# Editing a nanobody against a HicB-like antitoxin domain

The target is the HicB-like antitoxin of toxin-antitoxin system domain-containing protein from Methanomicrobia.

Target sequence: MSNLFISVDYCNSRYQRPIIFTALIREEAEGGYSIMSPELGVVSQGETIGEAKENIVEVVELYLESARDIGILEEVLADAGVDLKTVSDSIVLSEYVTTPLQASMA

Starting nanobody, numbered sequentially along the chain: DVQLQASGGGSVQAGGSLRLSCVASQNIAHFPVMGWYRQVPGSQRERVALILLGYTSVAGSVEGRFTISRDNAKNSIYLQMNNLKPEDSAVYYCRAAHMKVYWGQGTQVTVSS

This is the structural model for those sequences.
């Protein structure tokens, strides 16, 4: 599981607290990669894994900056599992583990 | 890729109104954020209005005069600009985040005294 680190200066102009969120990456059958953040519900894509990461970071940064400017950042982060009132060096949205599961199709 | 087509600019006398439109090439219902920015030559683009999760916001300098809205059926957002002032003269751009961050081509607004 890949974790991306984002410094969100606009979300906390007096403190730089990086936001750590989860990225799930999949290679597409037609080429390129899709990437998504399960905590934030943001999706992106790229021709390479590196590009996909850069794109989702850019989308996440604009999303969180806009949420702050509108005044709903605390709500958006709470929905992602974060309590801003807890003092920390970084904001970690979630910790995920992967586990293989099996289902059958008829 | 998303293409954003801004239109509705033009020349108007101070005190007049204009409505800008931005049409996206895809369904916008699930775009995390869209907005309007403006730029005068020699300056950075400045945020004018945002729409995110059904919430809207406008910059303080245009509060009470500008309104942002969305019509998902037309894949469009709008900027209604009332009581225009010469300092509102700029190139206006729409911006969206969906997969990437995109800019539309600008539309010129010129307000004369």
């Amino acid at each position: 599981m890949s974790n991306l680190f984002i410094s969100v200066d606009y979300c906390n102009s007096r403190y730089q607290r990086p936001i750590i969120f989860t990225a799930l990456i999949r290679e597409e059958a037609e080429g390129g990669y899709s990437i998504m953040s399960p905590e934030l519900g943001v999706v992106s894509q790229g021709e390479t894994i590196g590009e996909a990461k850069e794109n989702i970071v850019e989308v996440v940064e604009l999303y969180l900056e806009s949420a702050r400017d509108i005044g709903i950042l605390e709500e958006v982060l709470a929905d992602a599992g974060v309590d801003l009132k807890t003092v920390s060096d970084s904001i970690v949205l979630s910790e995920y583990v992967t586990t293989p599961l099996q289902a059958s199709m008829a | 890729d998303v293409q954003l087509q801004a239109s509705g600019g033009g020349s108007v006398q101070a005190g007049g109104s204009l409505r800008l439109s931005c049409v996206a090439s895809q369904n916008i219902a699930h775009f995390p954020v869209m907005g309007w920015y403006r730029q005068v030559p020699g300056s950075q683009r400045e945020r004018v209005a945002l729409i995110l999760l059904g919430y809207t916001s406008v910059a303080g300098s245009v509060e009470g005069r500008f309104t942002i809205s969305r019509d998902n059926a037309k894949n469009s957002i709008y900027l209604q600009m009332n009581n225009l002032k010469p300092e509102d003269s700029a190139v206006y751009y729409c911006r969206a985040a969906h997969m990437k961050v995109y800019w539309g081509q600008g539309t010129q607004v010129t307000v004369s005294s």

Every structure and binding outcome here is a computational prediction, and none comes from an assay.

## The CDR2 and CDR3 loops

The first mutant, Y55I+S57N+V101K, is predicted to impair binding relative to the starting nanobody, which remains the template for further edits. In the template's CDR2, Y55 lies against target I70 and I72, and S57 against target I70. In CDR3, V101 meets target E58, V59 and L62. The mutant cannot be placed reliably on the target, so its contacts are unknown. Lysine may be a poor neighbour for a valine and a leucine, but any of the three edits could be responsible.

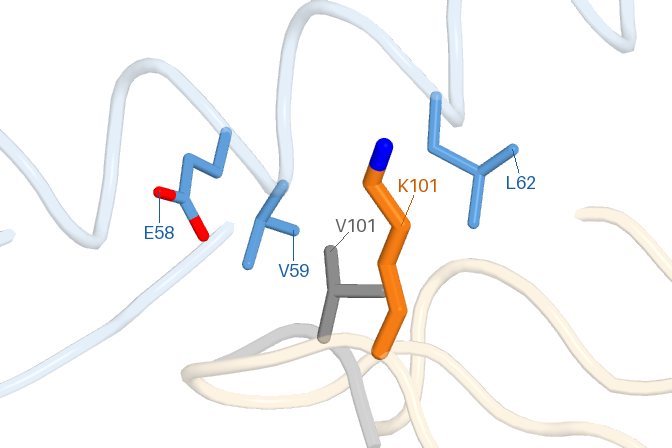
V101K beside target E58, V59 and L62, with the old side chain in gray, the new one in orange and target residues in blue. Each close-up shows one of several predicted models, with close polar atoms joined by dashes; only those that persist from model to model count as bonds in the text.

L53R is expected to be a stronger binder and becomes the template. The CDR2 leucine touches only target Y63. Arginine hydrogen-bonds to that tyrosine, rests against target V76 and forms salt bridges with target E75 and D79. Its long, positively charged side chain probably helps by reaching acidic groups that leucine cannot use. Elsewhere, binder V33, Y55 and A97 gain contacts with target S66, E75 and L62, respectively.

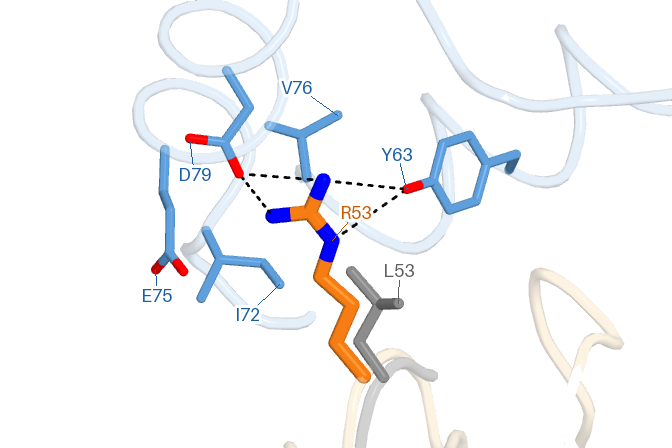
L53R with target Y63, I72, E75, V76 and D79.

M99T is predicted to be advantageous, and it too is carried forward. The CDR3 methionine lies along V43, S44 and Q45 of a target strand and makes a backbone hydrogen bond to S44. Threonine keeps that bond, though here it touches only S44. The contacts alone do not explain the gain, but β-branched residues favor an extended backbone, which may suit pairing with a strand.

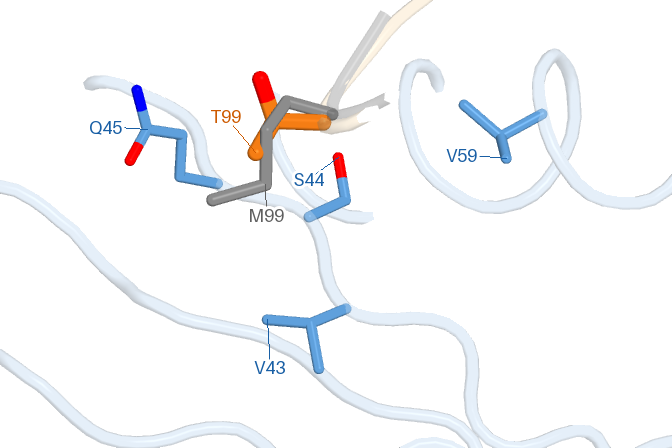
M99T with target V43, S44, Q45 and V59.

## Along the target helix around Y63 and S66

L52H is less likely to bind than the template, by the model. The CDR2 leucine covers target Y63, S66, A67 and I70. Histidine occupies much the same site, reaches target I72, and hydrogen-bonds to target S66 and the backbone of Y63. Next door, however, binder R53 loses its salt bridges and its contact with target V76, turning toward target Y63 and the backbone of G41. A polar ring may fit this largely nonpolar patch poorly, and the new hydrogen bonds apparently do not repay the disturbance.

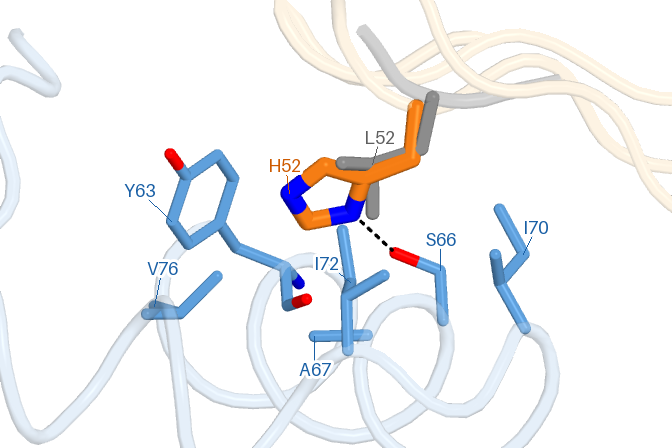
L52H with target Y63, S66, A67, I70, I72 and V76.

V33S is predicted to be damaging. This CDR1 valine sits against target L62 and S66, which serine only grazes, and binder L52 also loses touch with target I70. The valine's nonpolar bulk seems to fill space against the helix and may help support CDR2.

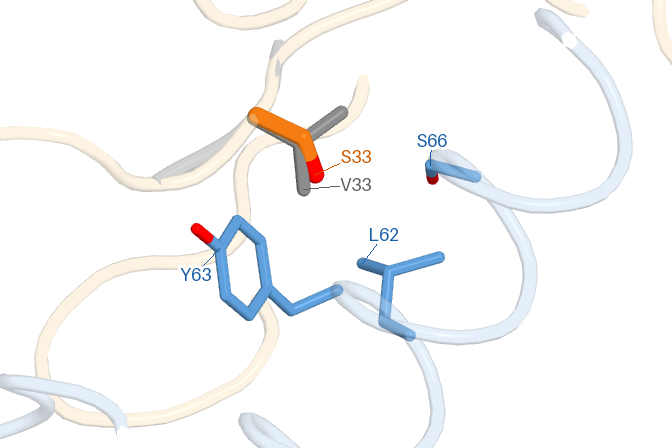
V33S with target L62, Y63 and S66.

L50M+R53H+R95S is expected to be a weaker binder. Methionine preserves the contacts of binder L50 with target S66 and I70. Histidine keeps the hydrogen bond to target Y63 but gives up the arginine's links to target E75, V76 and D79. Serine at 95 no longer reaches target L62, and binder V33 shifts from that leucine to target Y63. Binder Y55 and S57 lose contacts too. The missing salt bridges are a plausible cause, since histidine is shorter and mostly uncharged, but the edits are not separated here.

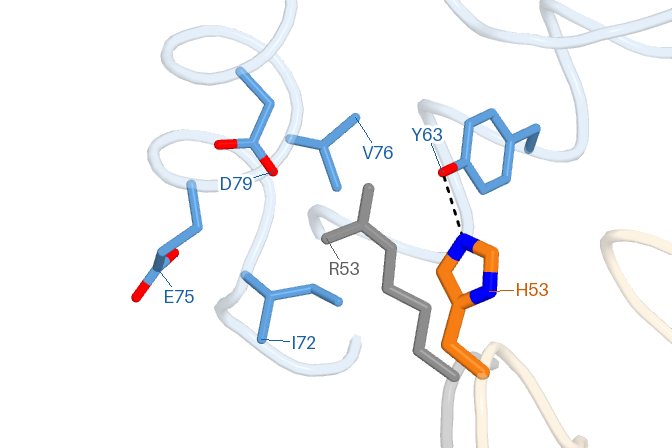
R53H with target Y63, I72, E75, V76 and D79.

V33K+L52Y+H98L is predicted to impair binding severely. In the template, V33 and L52 both lie against the helix bearing target S66, while H98 only brushes target V43 and V59. The model finds no dependable arrangement for the mutant. A long charged lysine and a bulky tyrosine might crowd the helix, although there are no new contacts to confirm this.

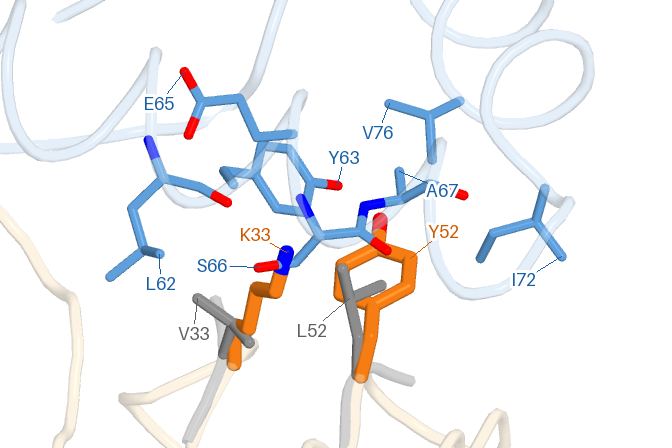
L52Y and V33K, with the mutant laid onto the template's pose, among target residues including L62, Y63, S66 and A67.

## CDR3 and the CDR2 contacts near target I70

R95E is predicted to be tolerated, with essentially no change, and the template keeps its arginine. Either side chain touches target L62. Framework residue R47 gains a hydrogen bond to target S66, while binder V33 loses its contact with that serine and A97 loses its contact with target L62. Since reversing the charge matters so little, position 95 probably contributes mainly through the nonpolar stem that both residues share.

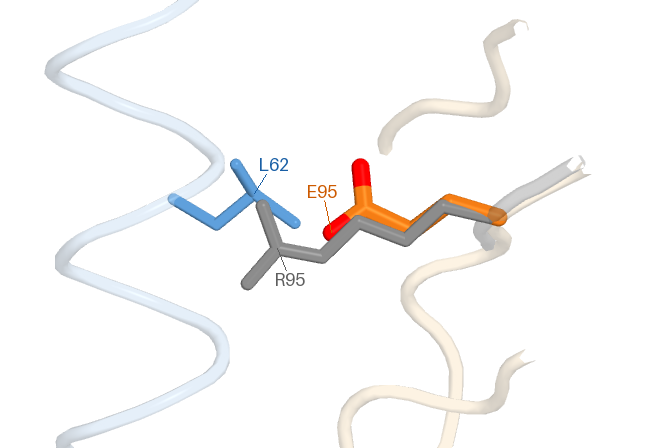
R95E beside target L62.

Y55I+S57V+R95P is far less likely to bind, by the model. The edits replace a tyrosine that touches target I70 and I72 and hydrogen-bonds to target E75, a serine beside target I70, and the arginine against target L62. No trustworthy complex emerges. Proline lacks a backbone NH and could distort the strand leading into CDR3. However, both mutants containing Y55I lack a reliable placement, so the cause remains open.

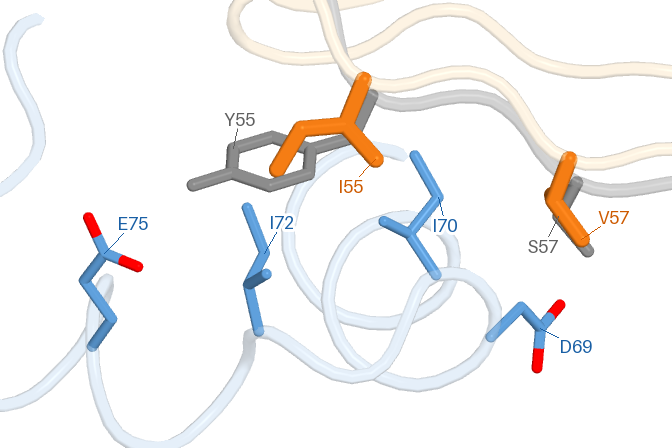
Y55I and S57V with target D69, I70, I72 and E75.

H98T is expected to be a weaker binder. Histidine and threonine alike make only glancing contact with target V43 and V59, so the interface does not account for the difference. An effect on the shape of CDR3 is one possibility.

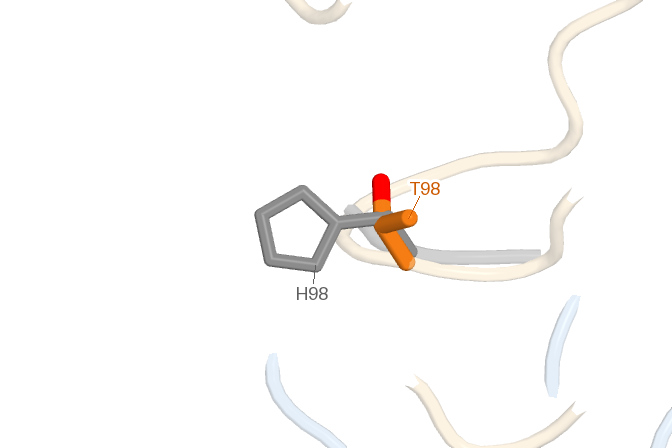
H98T, with no target residue close enough to be drawn.

L52V+Y55D+A97L is predicted to improve binding greatly and becomes the template. Valine at 52 retains the leucine's contacts with target Y63, S66, A67 and I70 and adds I72. At 97, alanine touches only target L62, whereas leucine spans target V59, L62 and Y63, a surface well suited to a larger hydrocarbon side chain. Aspartate at 55 still touches target I72, but loses the tyrosine's contact with I70 and its hydrogen bond to E75, placing a negative charge near that glutamate.

Neighbouring residues adjust. Binder P32 gains target V42, V33 moves from target L62 to Y63, L50 leaves target S66, and R53 trades its hydrogen bond to target Y63 for packing against it. Better nonpolar filling is a plausible source of the gain, but this mutant cannot assign credit, and the aspartate might even be a cost.

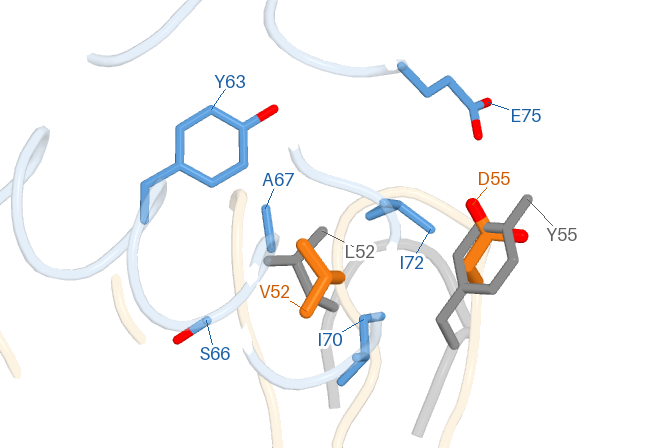
L52V and Y55D with target Y63, S66, A67, I70, I72 and E75.

## CDR1 and the surface around target V59

P32Y is predicted to be damaging. The proline rests against target V42 and Y63. Tyrosine keeps both, adds target V59 and hydrogen-bonds to the backbone of target V43. These richer contacts do not explain the loss. Proline's rigid ring may hold CDR1 in a useful shape, or tyrosine may be too large for the space.

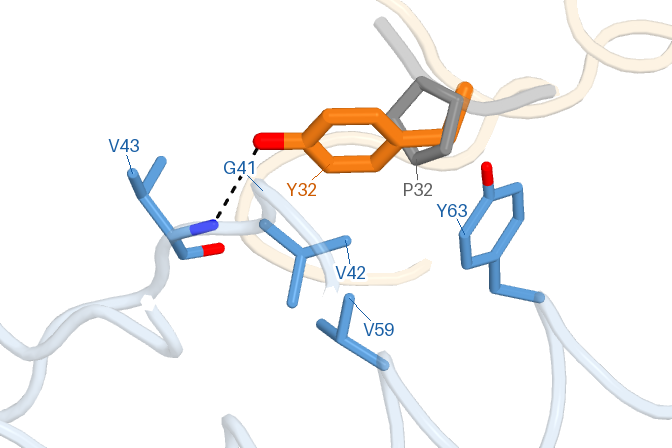
P32Y with target G41, V42, V43, V59 and Y63.

H30P is predicted to be neutral and is not adopted. Neither residue makes lasting contact with the target, which fits a CDR1 position lying outside the interface.

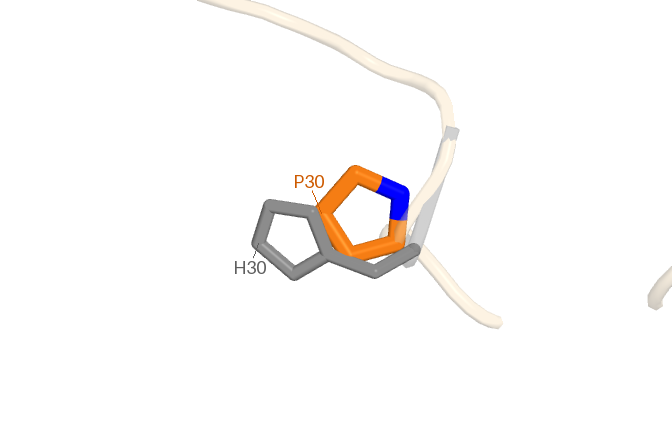
H30P, with no target residue near enough to appear.

L97E is expected to be a much weaker binder. Glutamate keeps the leucine's contact with target L62 and hydrogen-bonds to the backbone of target Y63, but no longer lies against V59 or the Y63 ring. Binder P32 also loses target V42. Moving a charged group from water into this hydrophobic site probably costs more than the hydrogen bond returns. Because only position 97 changes, this is direct evidence that its leucine matters in the model.

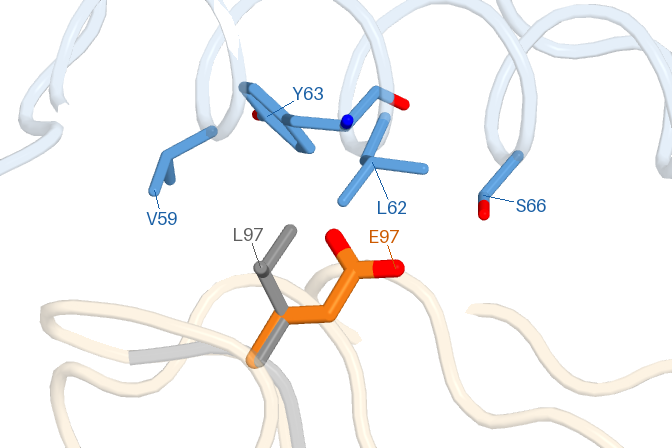
L97E with target V59, L62, Y63 and S66.

## The target strand and neighbouring helical surface

L50F+S57F+T99R is predicted to be highly damaging. In the template, L50 and S57 both touch target I70, and T99 runs along target V43, S44 and Q45 with its backbone bond to S44. The mutant's position on the target is too uncertain to interpret. Paired aromatic rings might crowd target I70, or arginine might fit poorly beside the strand.

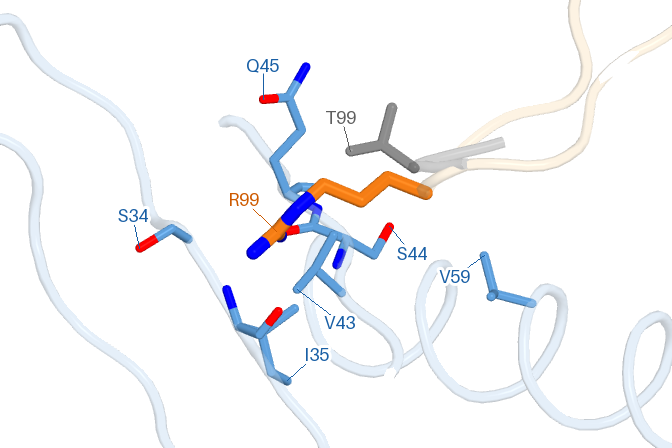
T99R, with the mutant laid onto the template's pose, near target S34, I35, V43, S44, Q45 and V59.

L50Y+S57F+T99W is much less likely to bind, by the model. Tyrosine and phenylalanine both keep contact with target I70, and the tyrosine adds target S66. Tryptophan preserves the threonine's strand contacts and backbone bond. Nothing in these contacts explains the large drop. This mutant and the previous one share S57F and enlarge the same positions, which suggests that bulk is unwelcome at one or more of them.

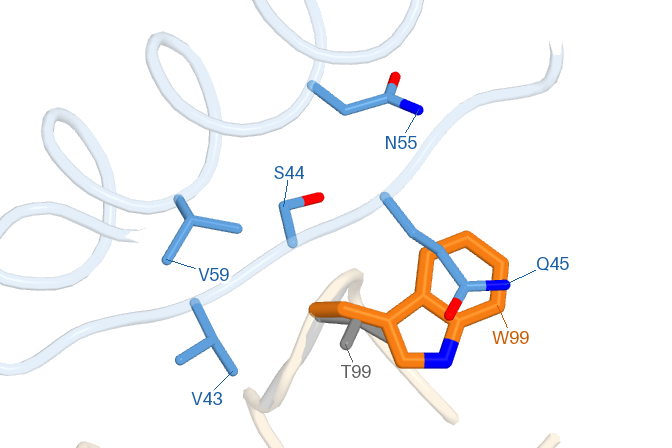
T99W with target V43, S44, Q45, N55 and V59.

L97N is predicted to impair binding sharply. Asparagine exchanges the leucine's packing against target V59, L62 and Y63 for a hydrogen bond to the backbone of V59. New contacts from binder L50 to target S66 and binder V101 to target L62 do not compensate. Asparagine is uncharged and close to leucine in size, so this result and L97E together point to a need for nonpolar character.

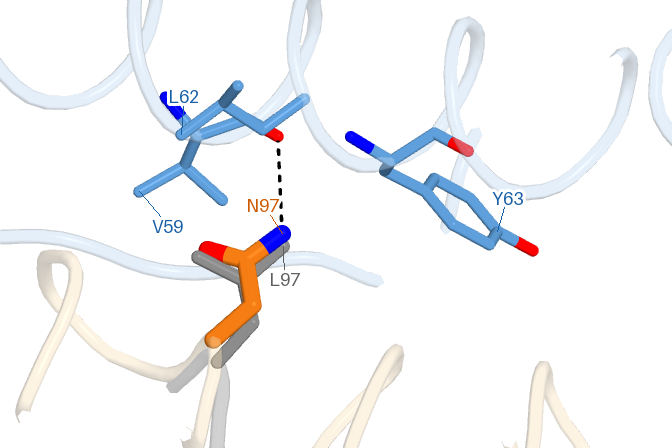
L97N with target V59, L62 and Y63.

## The interface as a whole

The best design carries L52V+L53R+Y55D+A97L+M99T. It is expected to be a far stronger binder than the starting nanobody, and its interface is modelled with confidence.

Final sequence: DVQLQASGGGSVQAGGSLRLSCVASQNIAHFPVMGWYRQVPGSQRERVALIVRGDTSVAGSVEGRFTISRDNAKNSIYLQMNNLKPEDSAVYYCRALHTKVYWGQGTQVTVSS

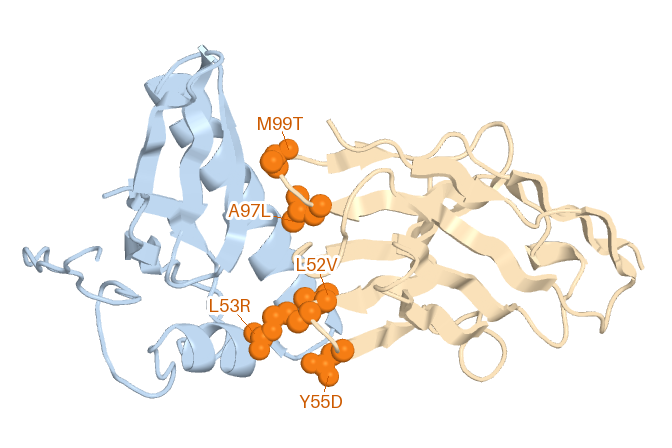
The final complex, with the target in pale blue, the binder in pale orange and side chains that differ from the start as orange spheres.

The predictions favor well-fitted nonpolar side chains against the target's helical surface. Leucine at binder position 97 covers target V59, L62 and Y63, while a compact aliphatic residue at 52 spans target Y63 to I72. Binder P32 and V33 meet target Y63 alongside them, and L50 and S57 border target I70.

Positive charge is favored where it reaches the target's acidic residues. In the final model, binder R53 pairs with target D79, and framework R47 keeps its original salt bridge to target D69, though it is never edited. Threonine is the preferred residue among those tried at 99, where the backbone bonds to target S44. Binder positions 30 and 95 each tolerate a substitution, H98 is better kept, and the individual value of D55 is unresolved.

The predictions disfavor polar replacements at binder positions 33, 52 and 97, tyrosine at 32, and enlarging 50, 57 and 99 together. On this target, an added hydrogen bond or contact repeatedly fails to make up for displacing a side chain that already fits.